# Side-chain replacements in a nanobody directed at a Clostridium botulinum DUF6673 protein

The starting design is a 119-residue nanobody (VHH) modelled against a largely helical site on a DUF6673 family protein from Clostridium botulinum. All structures and binding outcomes described here are computed predictions, and none has been measured.

Target sequence: MLINNVEIEDLDLLDADVAERYQGALEKMEKAEKIETTNLSEIIRHECGKVFDFLNEVFGEGTDKKIFGNKTNYGECENAFKQLIDYANKEVKNITKKFK

Starting nanobody: QVKLQESGGGLVQPGGSLRLSCASSVPAWDLKRMGWYRQAPGKQRELVAGISRYGLPKYADSVKGRFTISRDDAKNTVFLQMNSLTTEDTAVYYCNALDSGINSETDYWGQGTQVTVSS

Predicted complex (target, then binder):
Amino acid sequence: MLINNVEIEDLDLLDADVAERYQGALEKMEKAEKIETTNLSEIIRHECGKVFDFLNEVFGEGTDKKIFGNKTNYGECENAFKQLIDYANKEVKNITKKFK
Amino acid sequence: QVKLQESGGGLVQPGGSLRLSCASSVPAWDLKRMGWYRQAPGKQRELVAGISRYGLPKYADSVKGRFTISRDDAKNTVFLQMNSLTTEDTAVYYCNALDSGINSETDYWGQGTQVTVSS
Repeated sequence: MLINNVEIEDLDLLDADVAERYQGALEKMEKAEKIETTNLSEIIRHECGKVFDFLNEVFGEGTDKKIFGNKTNYGECENAFKQLIDYANKEVKNITKKFK
Repeated sequence: QVKLQESGGGLVQPGGSLRLSCASSVPAWDLKRMGWYRQAPGKQRELVAGISRYGLPKYADSVKGRFTISRDDAKNTVFLQMNSLTTEDTAVYYCNALDSGINSETDYWGQGTQVTVSS
């Protein structure tokens, strides 16, 4: 699959262990606390760090560097994460239709 | 300010279906979660269903298997498909959105839409 024009392995959500890992990573992202600061650099690093941790948990260590290199850019991180979530949600919807 | 516009409420027979819509004045991706609460006369407002911007749904036990929440980010809209309705589902349904700012979280509420399940 393509994320910010970087090719990464497809997410096999038909595999129960992959689906569980994906769901667990999403739950961590949803429960993540906000950083209490007004420093823009700290906010960007904190928010991007959540995306990095998510990608590395789901796809394996180093996935963040594969996609973003050494950059910590809020817009690139949000776009990448949204593209992944949109892809995965379409796959989940297709899978759940099969079990109706 | 986030404005929420509900639609789709009305009168329906037991066993029937309704689809509620809630359109957001801001991109739905910018909202941490959106969802639906309901309040029957003399009762407290209760969660019905929520969906995070990540697509994770959450349901009250009383509606699991009958109601489905979904989102359409292109329209900045969340939907609540309500099937197999019973008189116990009669309430005012409120759209809710959680806007997650840098150092704050703010709940926004719609005006509510009446759902009446009656013979």

Residues are numbered sequentially along each chain, without an antibody numbering scheme. In CDR1, W29 lies against the target's F81, K82 and I85 and hydrogen-bonds to its E78. In CDR2, Y54 and L56 meet the target helix bearing L26 and E30, while R53 forms a salt bridge with E78. CDR3 hydrogen-bonds to the target's loop residue K34 and places I102 against its I43. Each variant is made from, and compared with, the best design so far, called the incumbent.

## G55→R

G55 in CDR2 has no steady contact with the target. Its replacement by arginine is predicted to be neutral for binding, and the incumbent stays. R55 reaches the target's N89, and CDR3 gains contacts with Y74 and K34, without apparent benefit.

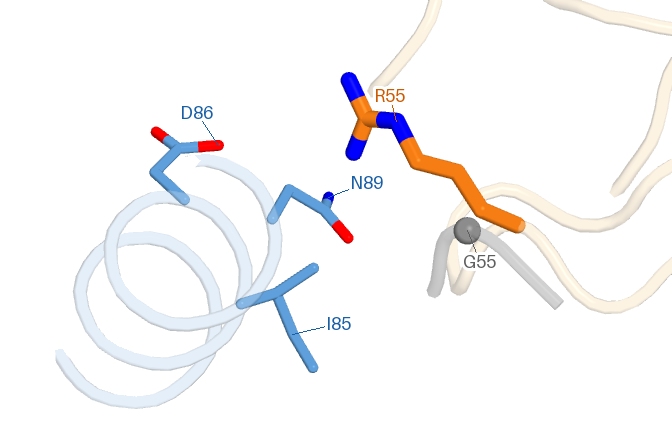
G55→R is shown near the target's I85, D86 and N89, with the old side chain gray, the new one orange and target residues blue. These views use one predicted model apiece and draw its polar contacts as dashes; some don't hold up in repeat predictions, and the text doesn't count them.

## D99→L, G101→T and S104→D

Of these CDR3 residues, D99 makes no steady contact, G101 hydrogen-bonds through its backbone to the target's K34, and S104 grazes that lysine. The variant outperforms the incumbent in predicted binding and succeeds it. The replaced positions contact the target much as before, but the binder's K32 now rests on the target's E30 and hydrogen-bonds to the backbone of E30 and A32. The benefit may be indirect, through a shift in loop seating, and cannot be assigned to one replacement.

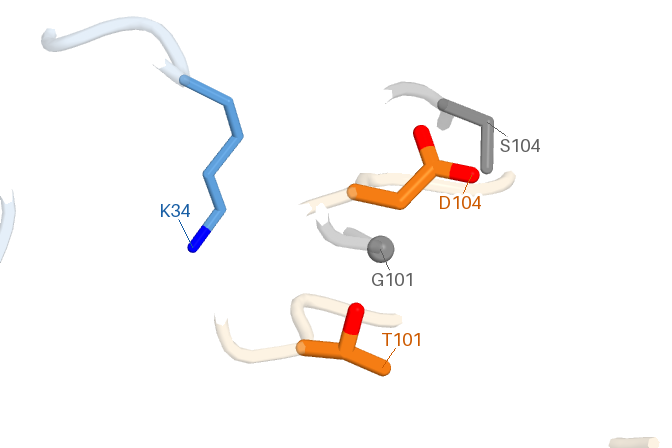
G101→T and S104→D are shown beside the target's K34.

## W29→F, I102→S and D104→E

W29 covers the target's F81, K82 and I85, I102 sits against I43 and Y74, and D104 brushes K34. Once these replacements are made, the binder is expected to grip far more loosely, and they are discarded. No reliable pose emerges. Shrinking two hydrophobic side chains probably removes buried surface, although their separate costs are unknown.

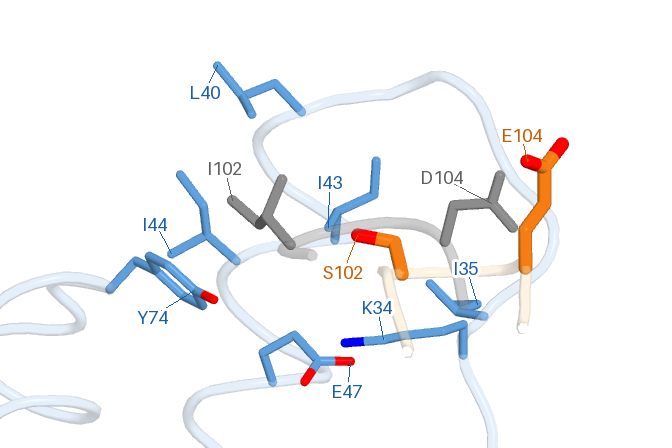
I102→S and D104→E are laid onto the incumbent's pose near the target's K34, I43 and Y74.

## T101→S, N103→G and D104→S

T101 holds the backbone hydrogen bond to the target's K34, N103 now lies against I43, and D104 skims K34. With these replacements the nanobody is predicted to bind less strongly, so the incumbent stands. S101 loses steady contact, G103 and S104 only graze the target, and the binder's K32 contacts disappear. Smaller residues may leave CDR3 too flexible to seat well.

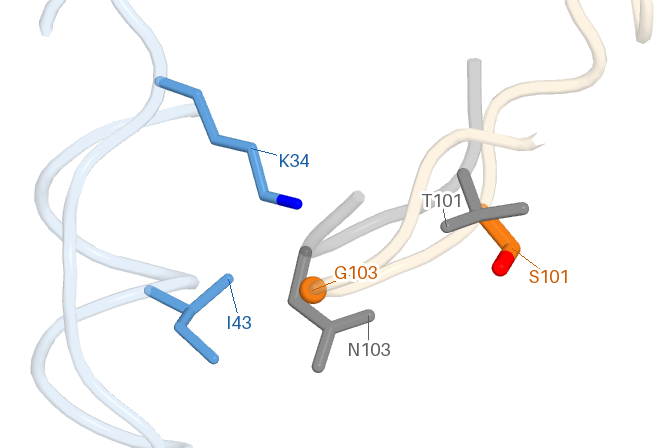
N103→G and T101→S are shown with the target's K34 and I43.

## W29→P

Proline replaces the tryptophan resting on the target's F81, K82 and I85. Computed binding falls sharply, and the variant is dropped. The model finds no dependable pose. Proline offers little of the indole ring's broad surface and may also distort CDR1.

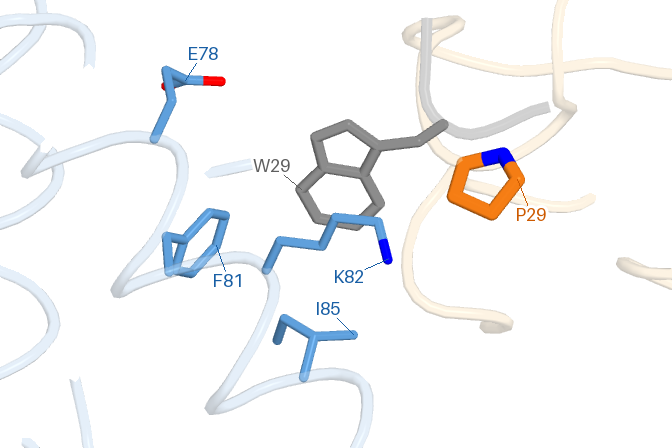
W29→P is laid onto the incumbent's pose beside the target's E78, F81, K82 and I85.

## W29→R

Arginine replaces the same tryptophan over the target's F81, K82 and I85. The prediction flags a large loss of affinity, and W29 is retained. Again the pose is unresolved. Length alone seems insufficient, since a flexible, charged side chain poorly matches a mostly nonpolar patch bordered by lysine.

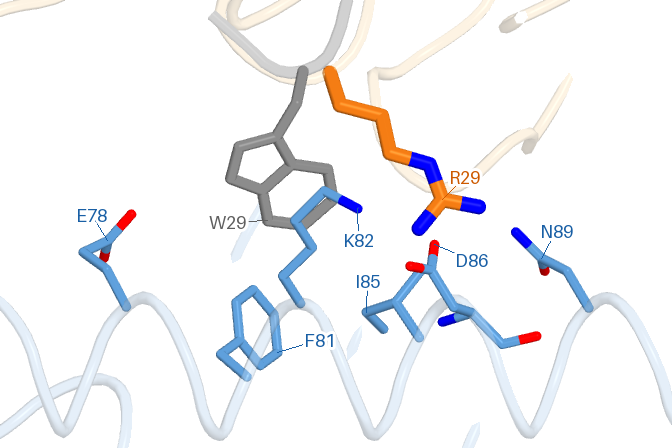
W29→R is laid onto the incumbent's pose near the target's E78, F81, K82 and I85.

## I102→R

I102 at the CDR3 tip contacts the target's I43 and Y74. The predicted effect of arginine here is strongly unfavorable, and the incumbent is kept. No convincing complex forms in the model, plausibly because a long, charged side chain cannot settle where a compact hydrocarbon fits.

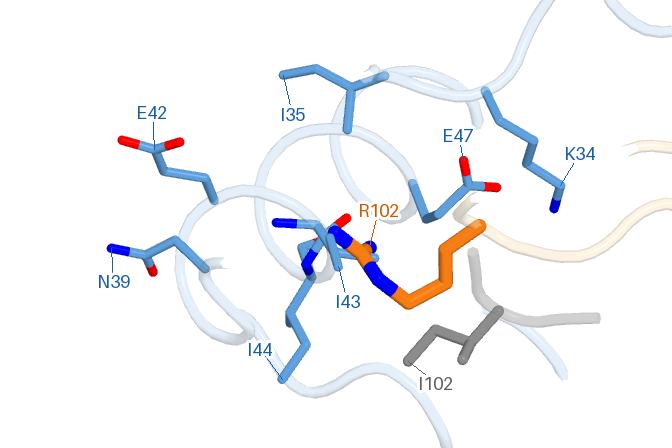
I102→R is laid onto the incumbent's pose near the target's K34, I43, I44 and E47.

## Y54→H and I102→L

Y54 spans the target's L26, M29, E30, F81 and I85, while I102 meets I43 and Y74. In predicted binding this variant falls far short of the incumbent and is set aside. Its placement is uncertain. The smaller, more polar histidine may fill the space between the helices poorly, but this pair alone cannot separate the two replacements.

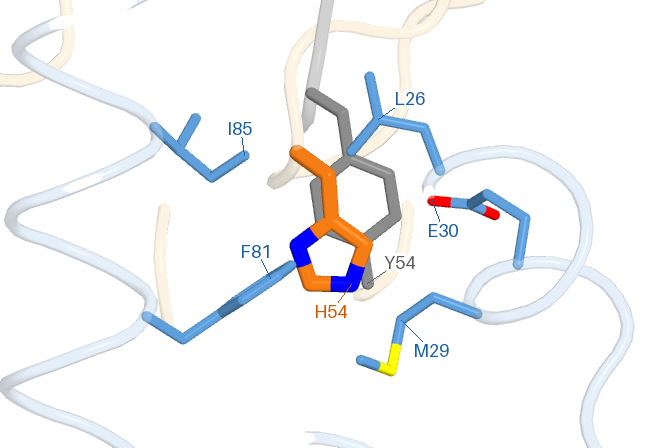
Y54→H is shown with the target's L26, M29, E30, F81 and I85.

## K58→S and N103→G

K58 in CDR2 lightly touches the target's E30, and N103 lies on I43. After both replacements the expected grip is looser, and neither is kept. S58 has no steady contact, G103 only brushes K34 and I43, and the binder's K32 contacts vanish, though I102 gains L40. Both variants containing G103 lose the K32 contacts, which implicates glycine without isolating it.

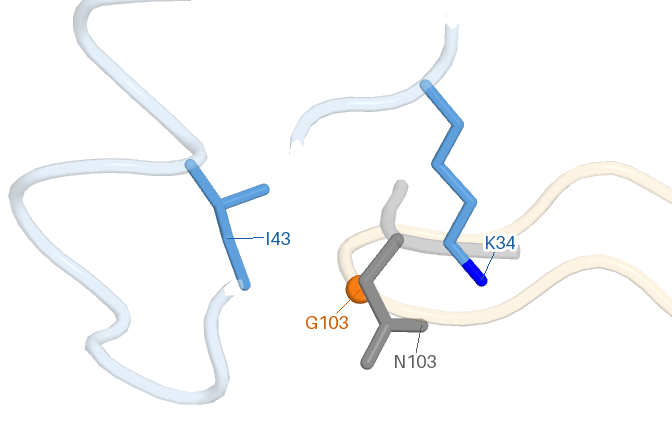
N103→G is shown beside the target's K34 and I43.

## S100→T and D104→T

S100 hydrogen-bonds to the target's K34, which D104 only grazes. Given threonine at both positions, the nanobody is predicted to bind more strongly and becomes the incumbent. The contacts are unchanged and do not explain the gain. Threonine preserves the hydroxyl at position 100, and its branching might steady the loop.

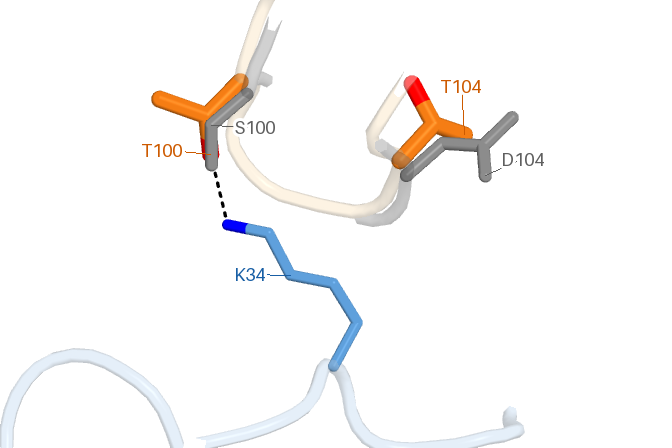
S100→T and D104→T are shown beside the target's K34.

## S52→V, R53→P and N103→S

S52 now touches the target's E30 only lightly, R53 skims E78, F81, I85 and N89, and N103 rests on I43. Modelled binding drops steeply, leaving the incumbent in place. No trustworthy pose results. Proline could bend CDR2 and displace the neighboring Y54, though the other replacements may contribute.

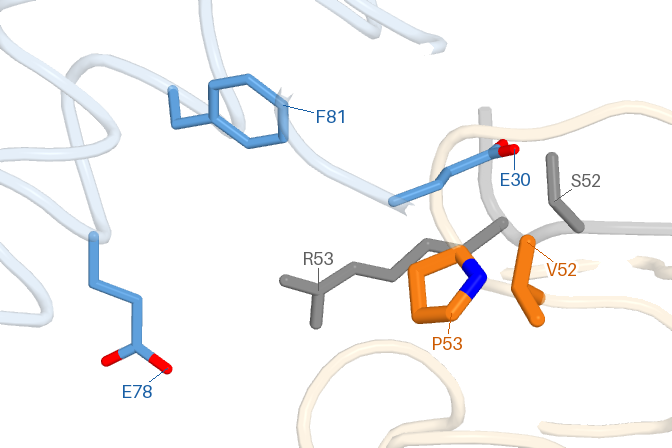
R53→P and S52→V are shown near the target's E30, E78 and F81.

## L56→I, T100→Y and T104→K

L56 contacts the target's L26, T100 hydrogen-bonds to K34, and T104 brushes K34. The prediction points to a loss of affinity, and the set is rejected. I56 retains L26, K104 still only grazes K34, and Y100 lies against K34 and E47 while hydrogen-bonding to E47 and K50. However, both I102 and N103 leave the target's I43, suggesting that the new polar contacts do not repay the lost hydrophobic packing.

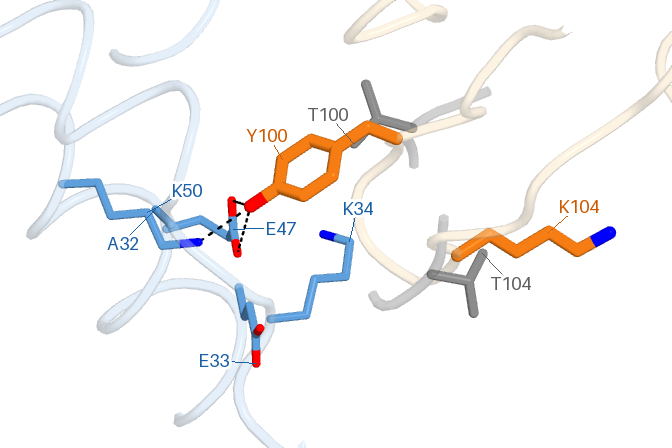
T100→Y and T104→K are shown with the target's K34, E47 and K50.

## N103→Y

N103 lies against the target's I43. Tyrosine here is predicted to favor binding, and this variant becomes the incumbent. Y103 keeps I43 and extends to L40. An aromatic ring probably covers these two aliphatic side chains better than a small polar amide does.

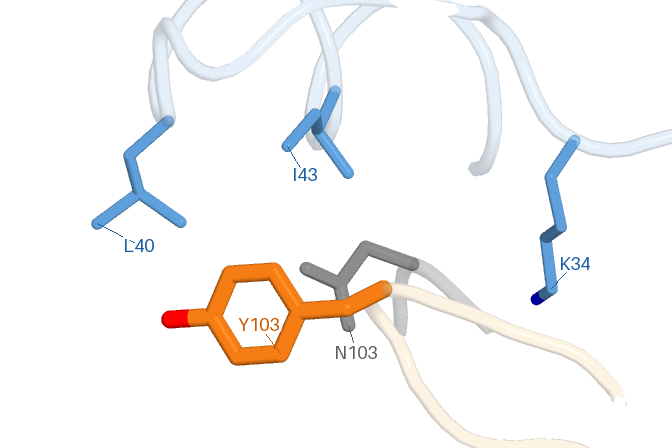
N103→Y is shown with the target's K34, L40 and I43.

## T100→I, I102→D and E105→D

T100 hydrogen-bonds to the target's K34, I102 meets I43 and Y74, and E105 lies along K34. This variant greatly underperforms the incumbent in computed binding and is not retained. D105 forms a salt bridge with K34, and a few contacts appear elsewhere, but I100 and D102 make no steady contact and the binder's K32 disengages. Losing a hydroxyl and bringing charge to a nonpolar patch likely outweigh the new ion pair.

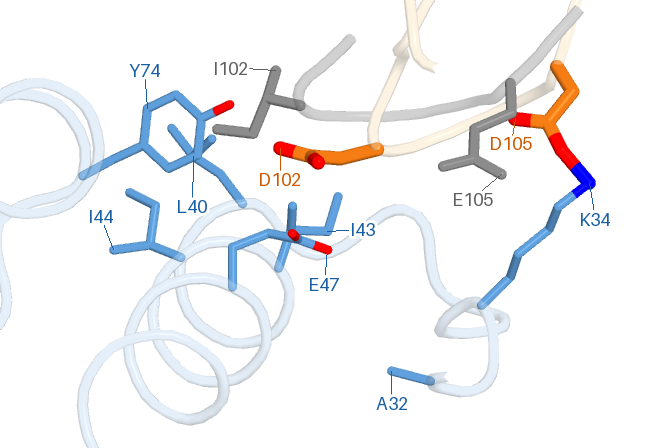
I102→D and E105→D are shown near the target's K34, I43 and Y74.

## R53→W and L56→Y

R53 skims the target's E78, I85 and N89, and L56 rests on L26. With both aromatics installed, the predicted grip is far weaker, and the incumbent remains. The model cannot place the binder with confidence. Two bulky rings flanking Y54 may crowd CDR2.

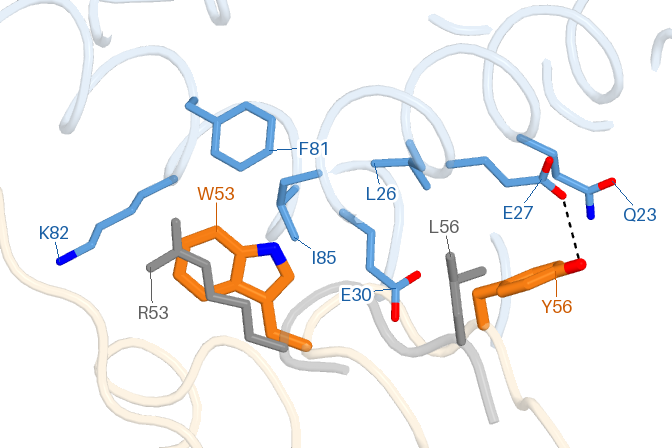
L56→Y and R53→W are shown near the target's L26, E27, F81 and I85.

## T101→A and I102→R

T101 bonds through its backbone to the target's K34, and I102 contacts I43 and Y74. So edited, the nanobody is expected to bind much less strongly, and the pair is discarded. No stable pose is identified. Arginine alone had this effect earlier, so little can be inferred about alanine.

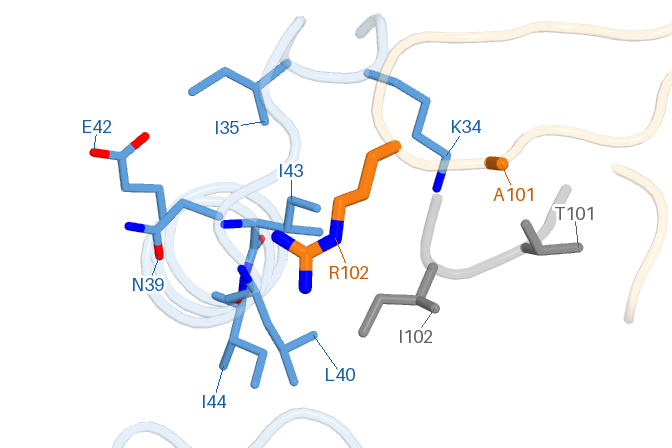
I102→R and T101→A are laid onto the incumbent's pose near the target's K34, L40 and I43.

## K32→A and E105→L

The binder's K32 lies on the target's E30 and hydrogen-bonds to the backbone of E30 and A32, while E105 contacts K34. Predicted binding is down substantially, and both original residues stay. The pose becomes uncertain. Alanine cannot supply lysine's hydrogen bonds and leucine removes an acid beside K34, so either could be responsible.

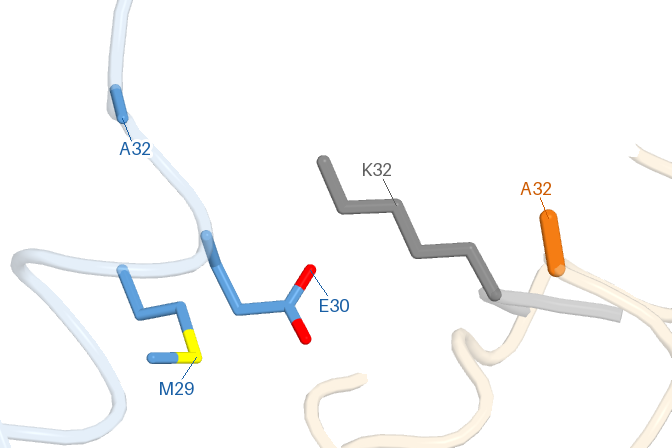
The binder's K32→A is shown beside the target's M29, E30 and A32.

## A28→V and T104→E

A28 in CDR1 has no steady contact, and T104 grazes the target's K34. The model signals a loss of affinity, and the incumbent is unchanged. V28 remains off the target and E104 forms no salt bridge with K34, so the contacts leave the decline unexplained.

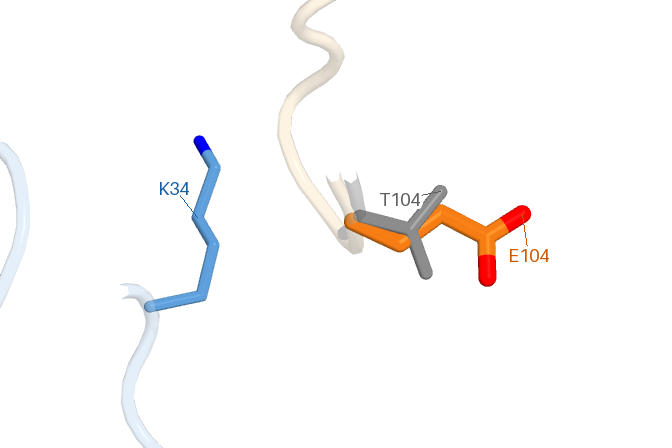
T104→E is shown beside the target's K34.

## I102→L

I102 sits against the target's I43 and Y74. Leucine is predicted to be neutral for binding, and isoleucine is kept. L102 preserves both contacts, consistent with a need for aliphatic character at this size, and W29 regains a hydrogen bond to the target's E78. This tolerance points to Y54→H as the likelier liability in the earlier pair, although the background has since changed.

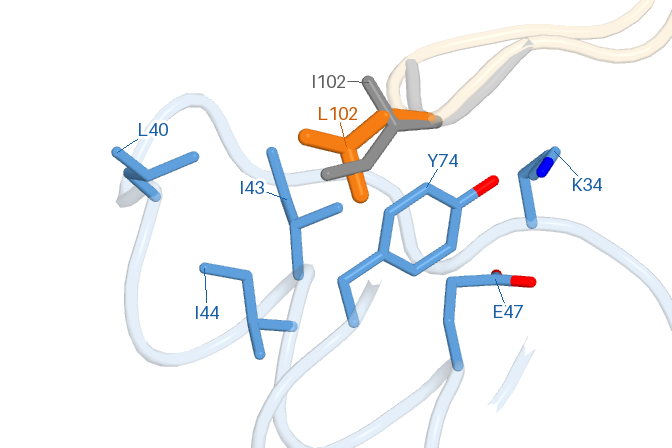
I102→L is shown with the target's L40, I43, I44 and Y74.

## The resulting design

The best design overall is the N103→Y variant, which differs from the start by D99→L, S100→T, G101→T, N103→Y and S104→T, all in CDR3. Its predicted binding is far better than that of the starting design, and its interface is modelled with moderate confidence.

Final nanobody: QVKLQESGGGLVQPGGSLRLSCASSVPAWDLKRMGWYRQAPGKQRELVAGISRYGLPKYADSVKGRFTISRDDAKNTVFLQMNSLTTEDTAVYYCNALLTTIYTETDYWGQGTQVTVSS

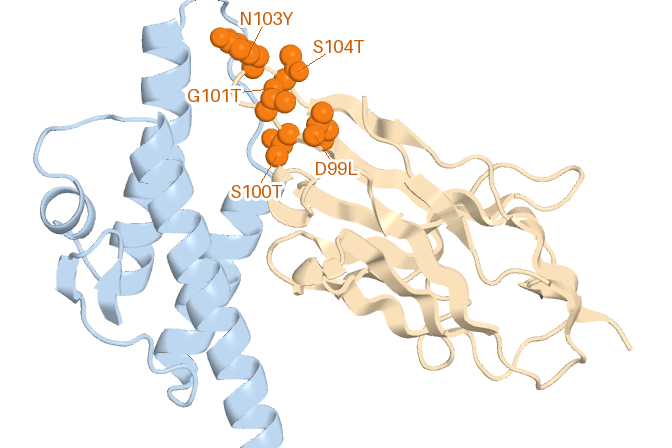
The final complex is shown with the target pale blue, the binder pale orange and the side chains that differ from the start as orange spheres.

## What the target asks of a binder

The predictions favor hydrophobic coverage of the target's helices. The binder's W29 supplies a broad ring for F81, K82 and I85, and Y54, supported by L56, covers the surface around L26, M29 and F81. Position 102 suits isoleucine or leucine against the target's I43 and Y74, and tyrosine at 103 extends that coverage to L40.

Around the target's loop, the favored arrangement is polar. The binder's K32 bonds to the backbone of E30 and A32, while T100, the T101 backbone and E105 engage K34. Support for these positions comes from combined replacements and is less direct.

The predictions disfavor proline or arginine at 29 and arginine at 102. Less certainly, they argue against small polar or acidic residues at 102, histidine at 54, glycine at 103, and proline or added bulk flanking Y54. New hydrogen bonds or salt bridges appear to offer no net benefit when packing against the target's I43 is lost.